# Mutating a nanobody against an XRE family transcriptional regulator

Target, an XRE family transcriptional regulator: MTMMHSPPHPGEVLKELYLEPLNLTITEAAKGLQIARKTLSMLVNCHAGVSAEMALKLAKAFNTTPESWLNMQQQYSLWESERAVDTSQIRTFSWPHNENEHRA

Starting nanobody, numbered sequentially along the chain: EVQLVESGGGLVQPGGSLTLSCAASGFTISDYVSAWYRQAPGKKRELVAGILSDGRTYYADSVKGRFTISRDNAKNSVYLQMNSLRAEDTAVYYCAAFIPTAGSSGSGGPYWGQGTLVTVSS

The two are predicted to dock like this:
């Protein structure tokens, strides 16, 4: 049986696929991003997530889109929460009958 | 539809070689930063190698000098050449594509493949 893969934290991606290949230190990158070094260090060490504000800054700095950084954060957060959150007792609500689907 | 499909995994003896392939459909792989990740049973997933849209490469220290990532734009594919394989390289290997760097109009991702198993056994 193959092991289920887990998505990387966006901070890991930032460190390994952007900062390191571009030879940017945390200090240099934080200066270019106009954020505190501690703020960037928290993200790179996976102790903080990507906010919308951070996503905008990363997208400008690395010529990407803010949606891509937020998508990575969403994938990580859902994977992490699925390991911690028990949904077996959550009630599934029924939606009203939709007459328009039958007329199509 | 967007899809990444890995192939080339299998059973190999220590010291042996394998080439993993990752075929992309529904998007242009060269617009993206691409990577290989691996996850062994009971262990955290780790980055193995990456290739930027401009061709720059990155390797985890554990594979430097043994593994080579490459891209064939005509085949819309990324490859991982694995040489001098060791038991600790045993894992499911995943291909990934992250959103593109400068000069691209792409906006989707990250995209992941389903994984291909590599077993290195003496």
């Amino acid at each position: 049986m193959t092991m289920m893969h887990s998505p990387p934290h966006p901070g890991e991606v930032l460190k390994e696929l952007y900062l390191e290949p571009l030879n940017l230190t945390i200090t240099e990158a934080a200066k270019g991003l106009q954020i505190a070094r501690k703020t960037l260090s928290m993200l790179v060490n996976c102790h903080a997530g990507v906010s919308a504000e951070m996503a905008l800054k990363l997208a400008k700095a690395f010529n990407t889109t803010p949606e891509s950084w937020l998508n990575m954060q969403q994938q990580y957060s859902l994977w992490e929460s699925e390991r911690a959150v028990d949904t077996s007792q959550i009630r599934t609500f029924s939606w009203p009958h939709n007459e328009n689907e039958h007329r199509a | 539809e967007v899809q990444l499909v890995e192939s080339g995994g299998g059973l190999v003896q220590p010291g042996g070689s394998l080439t993993l392939s990752c075929a992309a459909s529904g998007f242009t792989i060269s617009d993206y930063v691409s990577a290989w990740y691996r996850q062994a049973p009971g262990k955290k997933r780790e980055l193995v190698a990456g290739i930027l849209s401009d061709g720059r490469t990155y390797y985890a220290d554990s594979v430097k000098g043994r593994f080579t990532i490459s891209r064939d734009n005509a085949k819309n594919s990324v490859y991982l050449q694995m040489n001098s394989l060791r038991a600790e390289d045993t894992a499911v290997y995943y291909c990934a594509a992250f959103i593109p760097t400068a000069g691209s109009s792409g906006s989707g991702g990250p995209y992941w493949g389903q994984g291909t198993l590599v077993t290195v056994s003496s």

Every structure and binding outcome below was predicted by computation, and none was measured.

## Mutant 1: R56L, A102V, P110A

With R56L, A102V and P110A, the binder was predicted to bind less readily than its parent, the starting design. In the parent, Arg56 had contacted target Pro21 and Leu22, Ala102 had touched target Asn63, and Pro110 had rested against target Asn71 and Met72. The mutant could not be placed reliably, leaving the costly change unidentified, and the parent was kept.

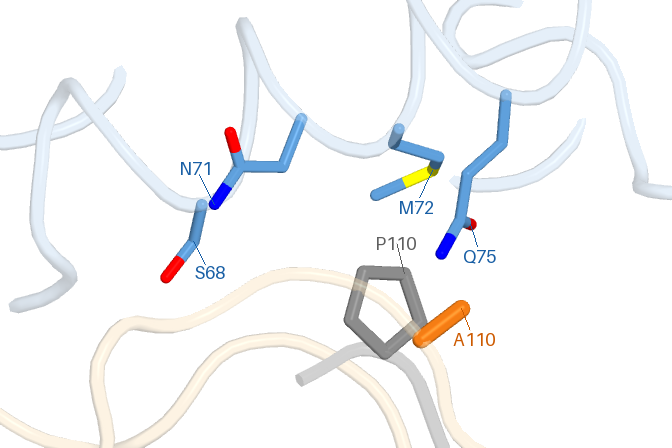
P110A beside target Ser68, Asn71, Met72 and Gln75, with the old side chain gray, the new one orange and target residues blue. Here and below, any dashes link polar atoms that lie close in one sampled model; the text counts only contacts that most of the models share.

## Mutant 2: R56E, T101H, G103T

Judged against the parent, R56E, T101H and G103T conferred little change in predicted binding and were not kept. In CDR2, Glu56 lost the arginine's contacts with target Pro21 and Leu22. In CDR3, His101 gained a hydrogen bond to target Asn63, while position 103 still had no lasting partner. The gains and losses may have cancelled.

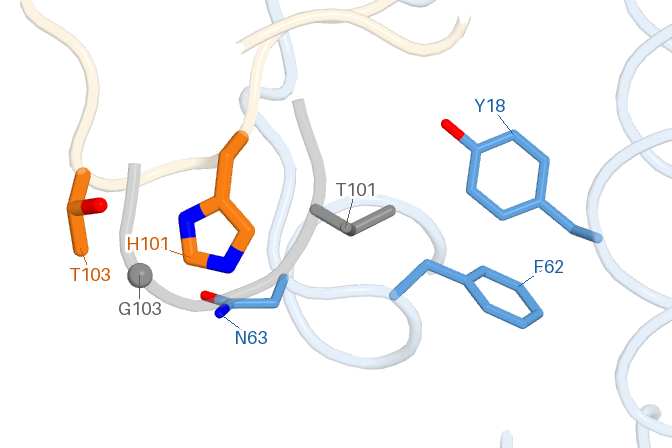
T101H and G103T with target Tyr18, Phe62 and Asn63.

## Mutant 3: L52Q, S107I

L52Q with S107I left predicted affinity about as it was, and the parent stayed. Binder Gln52 traded leucine's nonpolar contact with target Pro21 for a hydrogen bond to the backbone of target Leu17. Binder Ile107 bonded to target Asn71 through its main chain, which requires no particular side chain. Lost packing at binder Val33, Tyr37 and Tyr58 perhaps offset these additions.

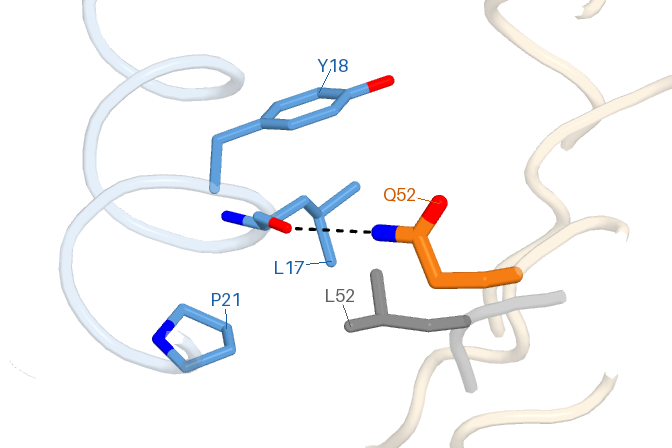
L52Q with target Leu17, Tyr18 and Pro21.

## Mutant 4: A102L, P110V

A102L and P110V produced looser predicted binding than the parent and were dropped. No dependable complex emerged to show what became of the contacts with target Asn63, Asn71 and Met72. Proline's ring both provides a nonpolar surface and restrains the backbone, so its removal may have unsettled CDR3, although binder Leu102 could also have contributed.

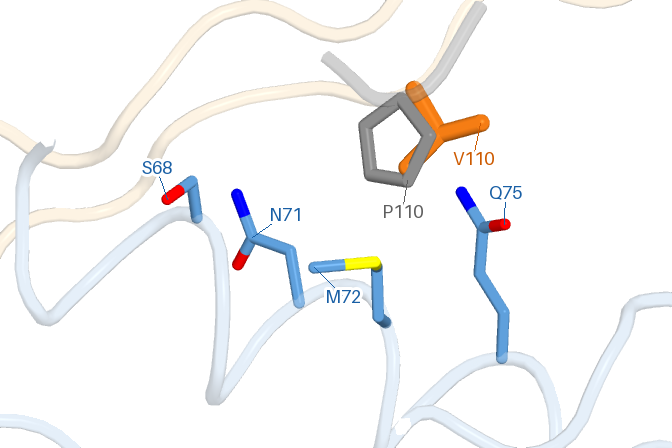
P110V laid onto the parent's pose, with target Ser68, Asn71, Met72 and Gln75.

## Mutant 5: F98W, P100N

Modelled binding after F98W and P100N was essentially unchanged, and neither was retained. Binder Trp98 kept phenylalanine's contacts with target Val13, Leu17 and Met72 but lost target Pro8. Both new residues hydrogen-bonded to target Tyr18. This hydrophobic patch apparently accepted a larger aromatic ring, with no net benefit from the added bonds.

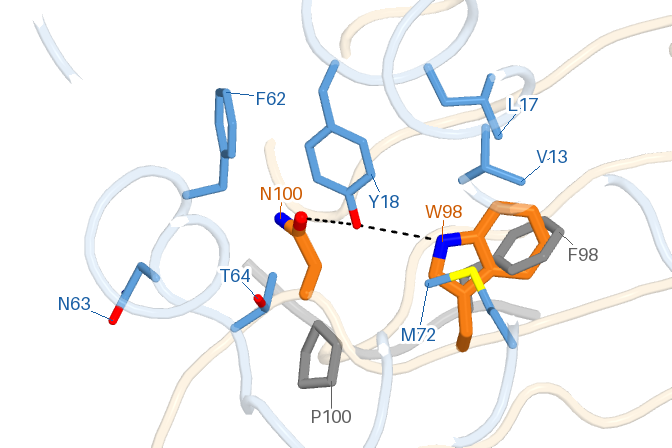
F98W and P100N with target Val13, Leu17, Tyr18 and Met72.

## Mutant 6: T101A, A102G, G103R

T101A, A102G and G103R were predicted to be a wash and were set aside. Binder Gly102 replaced alanine's packing against target Asn63 with a hydrogen bond between backbones. Binder Ala101 only grazed that residue, as threonine had, and Arg103 found no stable partner, suggesting that these side chains contributed little.

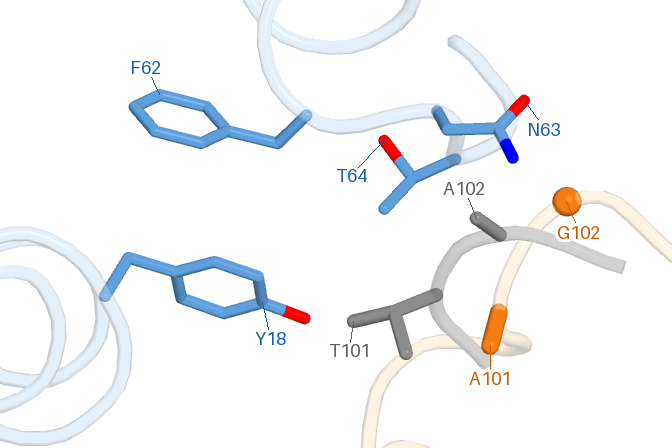
T101A and A102G with target Tyr18, Phe62, Asn63 and Thr64.

## Mutant 7: R56K, I99V

Carrying R56K and I99V, the binder was expected to bind much as before, so the parent remained. Binder Lys56 preserved the positive charge but lost target Pro21 and Leu22, implying that charge alone did not secure those contacts. The shorter binder Val99 still met target Ser68 and added target Thr64.

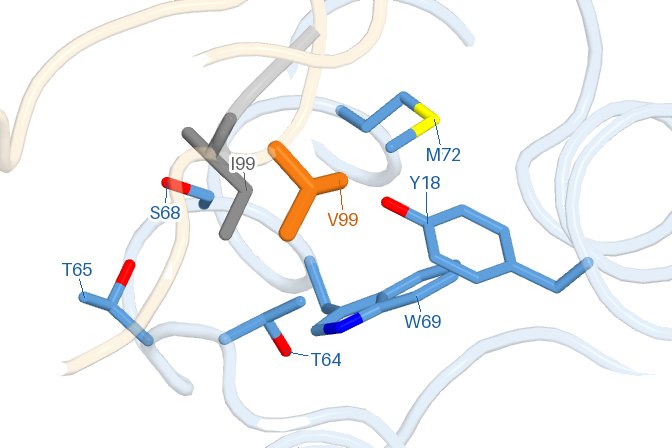
I99V with target Thr64, Ser68, Trp69 and Met72.

## Mutant 8: F98Y, P110L

Relative to the parent, F98Y and P110L conferred diminished predicted binding and were discarded. Both original residues had leaned on target Met72, and the mutant's position was too uncertain to assign new contacts. A hydroxyl facing a hydrophobic patch and the loss of proline's rigidity were plausible costs that could not be separated.

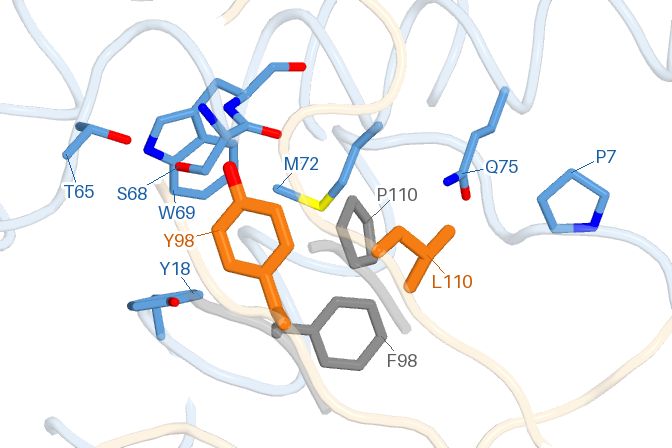
F98Y and P110L laid onto the parent's pose, with target Tyr18, Ser68, Met72 and Gln75.

## Mutant 9: Y58R, F98E, P110H

Y58R, F98E and P110H greatly weakened predicted affinity and were rejected. Binder Tyr58 had hydrogen-bonded to target Glu20, Phe98 had covered target Pro8, Val13, Leu17 and Met72, and Pro110 had shared that methionine. No trustworthy arrangement was found for the mutant. Burying glutamate among nonpolar residues is usually costly and may explain part of the drop.

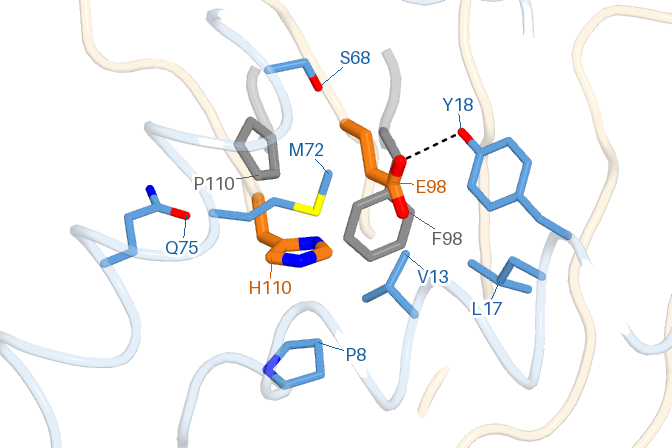
P110H and F98E with target Pro8, Val13, Leu17 and Met72.

## Mutant 10: L52V, R56M, P110W

L52V, R56M and P110W produced far looser computed binding, and the parent stood. They altered both the CDR2 residues facing target Pro21 and Leu22 and the CDR3 proline facing target Asn71 and Met72. Tryptophan may have been too bulky for the proline's place, but no reliable complex was available to check this.

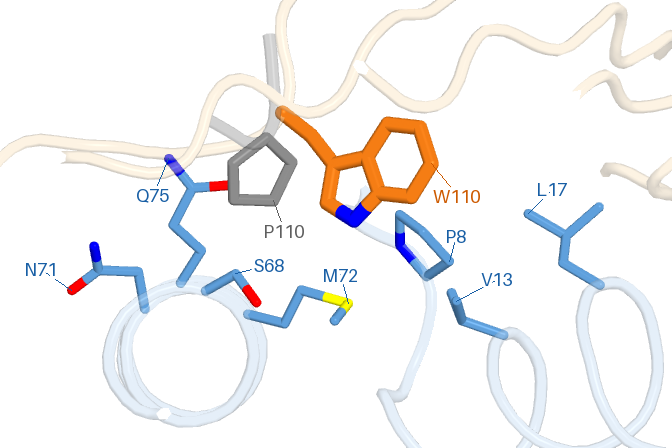
P110W with target Ser68, Asn71, Met72 and Gln75.

## Mutant 11: R56V, F98Y, T101N

Predicted binding after R56V, F98Y and T101N was reduced, and none was carried forward. Valine could not reproduce the side-chain hydrogen bonding of binder Arg56, and binder Tyr98 added polarity to a ring that had faced hydrophobic target residues. With the mutant's placement unresolved, contacts did not establish a cause.

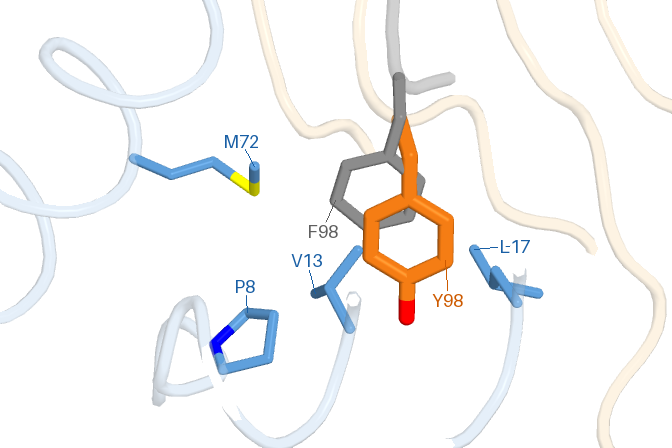
F98Y with target Pro8, Val13, Leu17 and Met72.

## Mutant 12: L52M, Y58F, S107N

L52M, Y58F and S107N came out about even in the predictions and were not adopted. Lacking the hydroxyl, binder Phe58 lost the hydrogen bond to target Glu20 and lay against target Leu17 and Pro21. Binder Met52 left that proline, and Asn107 only brushed target Asn71. New packing of binder Ile99 against target Tyr18, Trp69 and Met72 may have compensated.

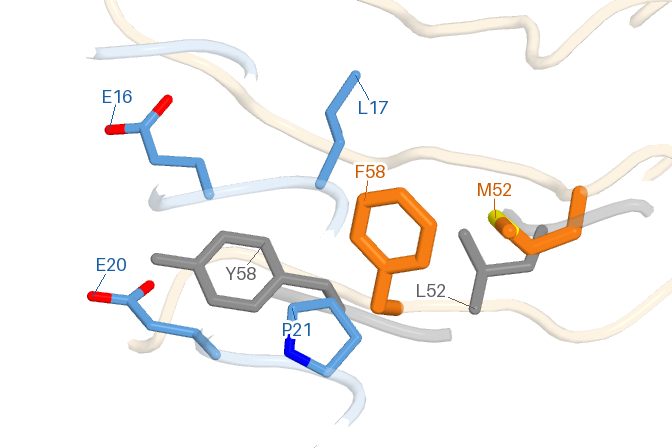
Y58F and L52M with target Glu16, Leu17, Glu20 and Pro21.

## Mutant 13: V33I, G106E

With V33I and G106E, the binder was modelled as binding about as readily as before, and the parent was retained. In CDR1, Ile33 kept target Tyr18 but lost target Leu17, so the extra carbon brought no wider coverage. Binder Glu106 skimmed target Thr65, where glycine had made no lasting contact.

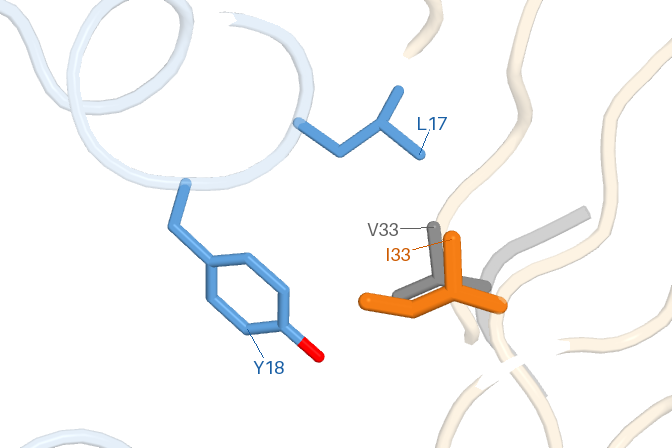
V33I with target Leu17 and Tyr18.

## Mutant 14: L52D, R56K, A102L

Against the parent, L52D, R56K and A102L conferred poorer predicted binding and were dropped. The mutant had no well-defined bound position. Aspartate replaced a leucine that had touched target Pro21, potentially bringing negative charge near target Glu20. Binder Leu102 had also appeared in the weaker mutant 4, so either change could have been responsible.

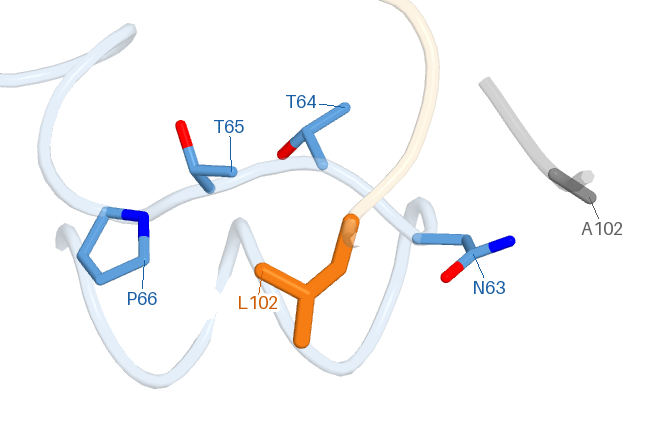
A102L laid onto the parent's pose, with target Asn63, Thr64, Thr65 and Pro66.

## Mutant 15: L52I, F98Y, G109N

L52I, F98Y and G109N left computed affinity roughly unchanged and were not kept. Binder Tyr98 held target Val13 and Leu17 but lost Pro8 and Met72, while binder Ile52 lost target Pro21. Binder Asn109 hydrogen-bonded to target Asn71, as glycine's backbone had. Tyrosine thus seemed tolerable here, making it harder to blame alone for mutants 8 and 11.

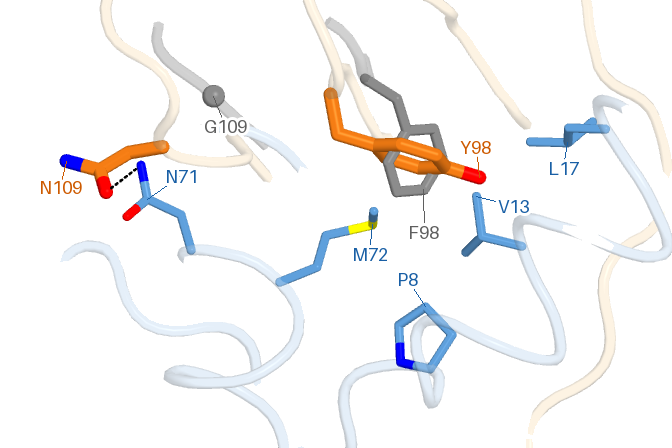
F98Y and G109N with target Val13, Leu17, Asn71 and Met72.

## Mutant 16: Y58N, T101L

Y58N and T101L produced far tighter predicted binding, and this mutant became the parent. Binder Asn58 preserved tyrosine's hydrogen bond to target Glu20 and contact with Pro21, and now bonded to the backbone of target Glu16. Its compact amide plausibly suited the polar groups along this helix.

Binder Leu101 only lightly touched target Asn63 and Thr64. Binder Ile99 gained target Tyr18, Trp69 and Met72, but had done so in neutral mutants too. The contacts therefore pointed toward position 58, although neither mutation was tested alone.

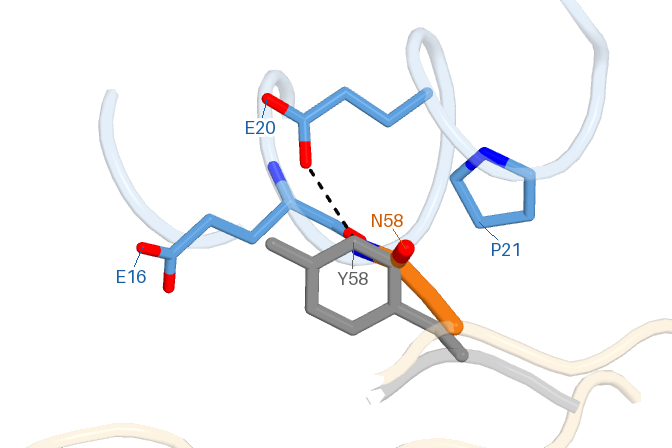
Y58N with target Glu16, Glu20 and Pro21.

## Mutant 17: R56L, N58Y, P110E

Modelled binding after R56L, N58Y and P110E was sharply reduced, so mutant 16 remained the parent. The changes removed the arginine beside target Leu22, the amide bonded to target Glu16 and Glu20, and the proline against target Asn71, Met72 and Gln75. No convincing complex resulted. As with every earlier replacement of binder Pro110, accompanying mutations obscured its share of the loss.

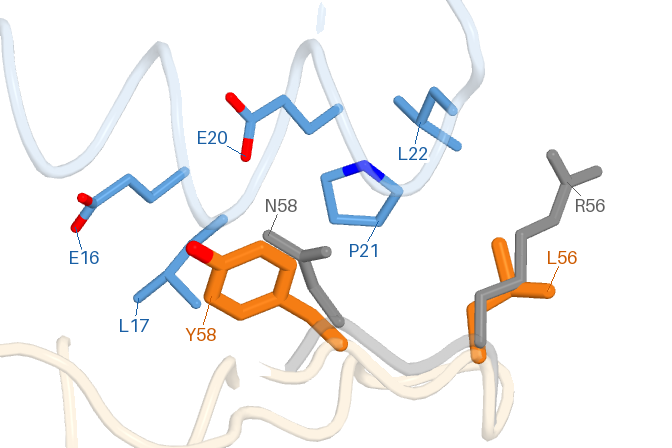
N58Y and R56L laid onto the parent's pose, with target Glu16, Glu20, Pro21 and Leu22.

## Mutant 18: I99G, P100I, A102R

I99G, P100I and A102R were predicted to be a large improvement, and all were carried into a new parent. Binder Gly99 gave up isoleucine's broad packing. However, where proline had made only glancing contact, binder Ile100 settled against target Thr65, and its main chain hydrogen-bonded to that residue's backbone and to target Ser68.

Binder Arg102 kept alanine's backbone bond to target Asn63 and packing with Asn63 and Thr64, despite lying near the like charge of target Lys60. Glycine's flexibility and the backbone NH freed by replacing proline may together have let CDR3 fit more closely, but no mutation was isolated.

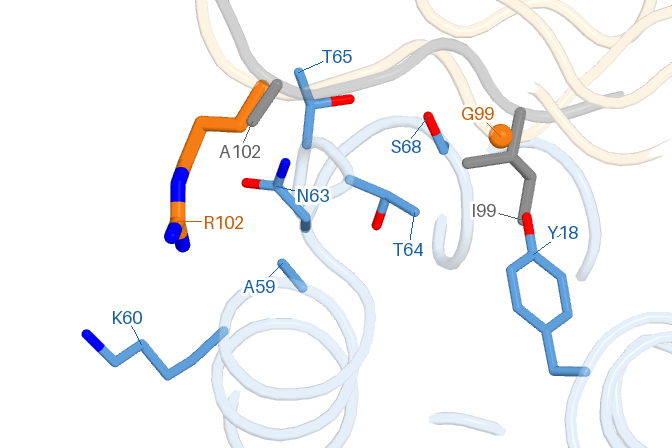
A102R and I99G with target Lys60, Asn63, Thr64, Thr65 and Ser68.

## Mutant 19: G99I, I100G, R102G

With G99I, I100G and R102G, the binder was predicted to bind less readily, and the parent was kept. Binder Ile99 regained target Thr64 and Ser68 and bonded through its backbone to target Tyr18. However, binder Gly100 and Gly102 lost the hydrogen bonds to target Thr65, Ser68 and Asn63, while binder Leu101 now met target Leu22 and Phe62. The loop had apparently shifted, perhaps because the flanking side chains had helped hold its backbone in place.

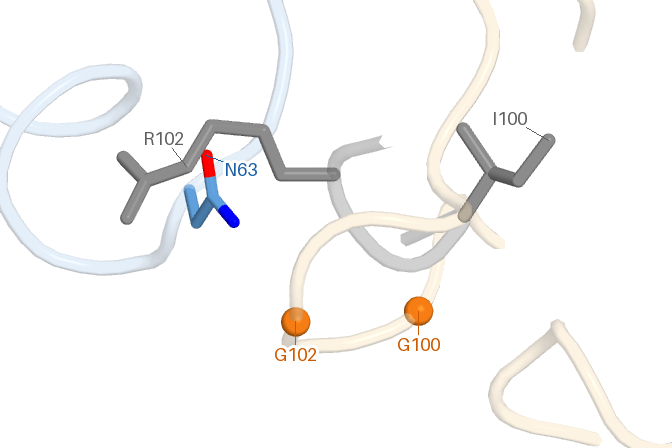
R102G and I100G with target Asn63, the parent laid onto the mutant's pose.

## The final design

Mutant 18 was the best overall, carrying Y58N, I99G, P100I, T101L and A102R. It was predicted to bind far better than the starting nanobody, with a confidently modelled interface.

Final sequence: EVQLVESGGGLVQPGGSLTLSCAASGFTISDYVSAWYRQAPGKKRELVAGILSDGRTNYADSVKGRFTISRDNAKNSVYLQMNSLRAEDTAVYYCAAFGILRGSSGSGGPYWGQGTLVTVSS

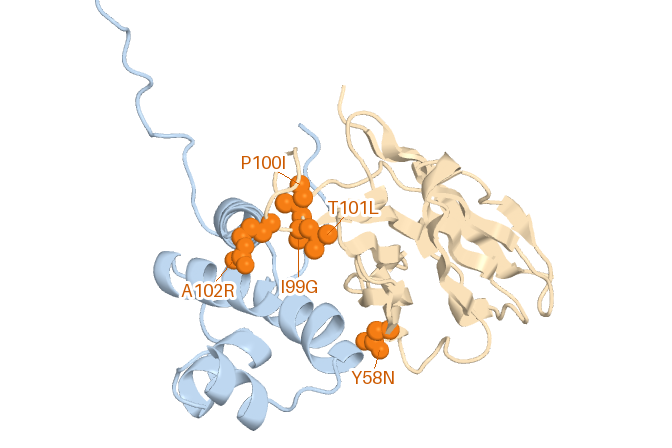
The final complex, with the target pale blue, the binder pale orange and side chains that differ from the start as orange spheres.

## What the predictions favored

The modelled interface included framework residues that were never varied. Binder Tyr37, Arg45 and Trp112 gathered around target Pro8, with the arginine forming a salt bridge to target Glu12, while binder Leu47 met target Glu16 and Leu17. Nearby, the predictions accepted valine or isoleucine at binder position 33 against target Tyr18, and an aromatic ring at 98 against target Val13 and Leu17.

The favored CDR2 offered a small amide, Asn58, to target Glu16 and Glu20, a change that arrived together with Leu101 in CDR3. Binder Leu52 and Arg56 covered target Pro21 and Leu22, though both tolerated some replacements. In CDR3, the predictions favored Gly99, Ile100 and Arg102 together, with the backbone bonded to target Asn63, Thr65 and Ser68, and binder Pro110 against target Asn71 and Met72.

The clearest thing to avoid was replacing binder Pro110, since every such mutant had weaker predicted binding, though each carried other changes. With the same caveat, the predictions disfavored acidic residues at binder positions 52 and 98, valine or leucine at 102, and glycines at both 100 and 102 alongside Ile99.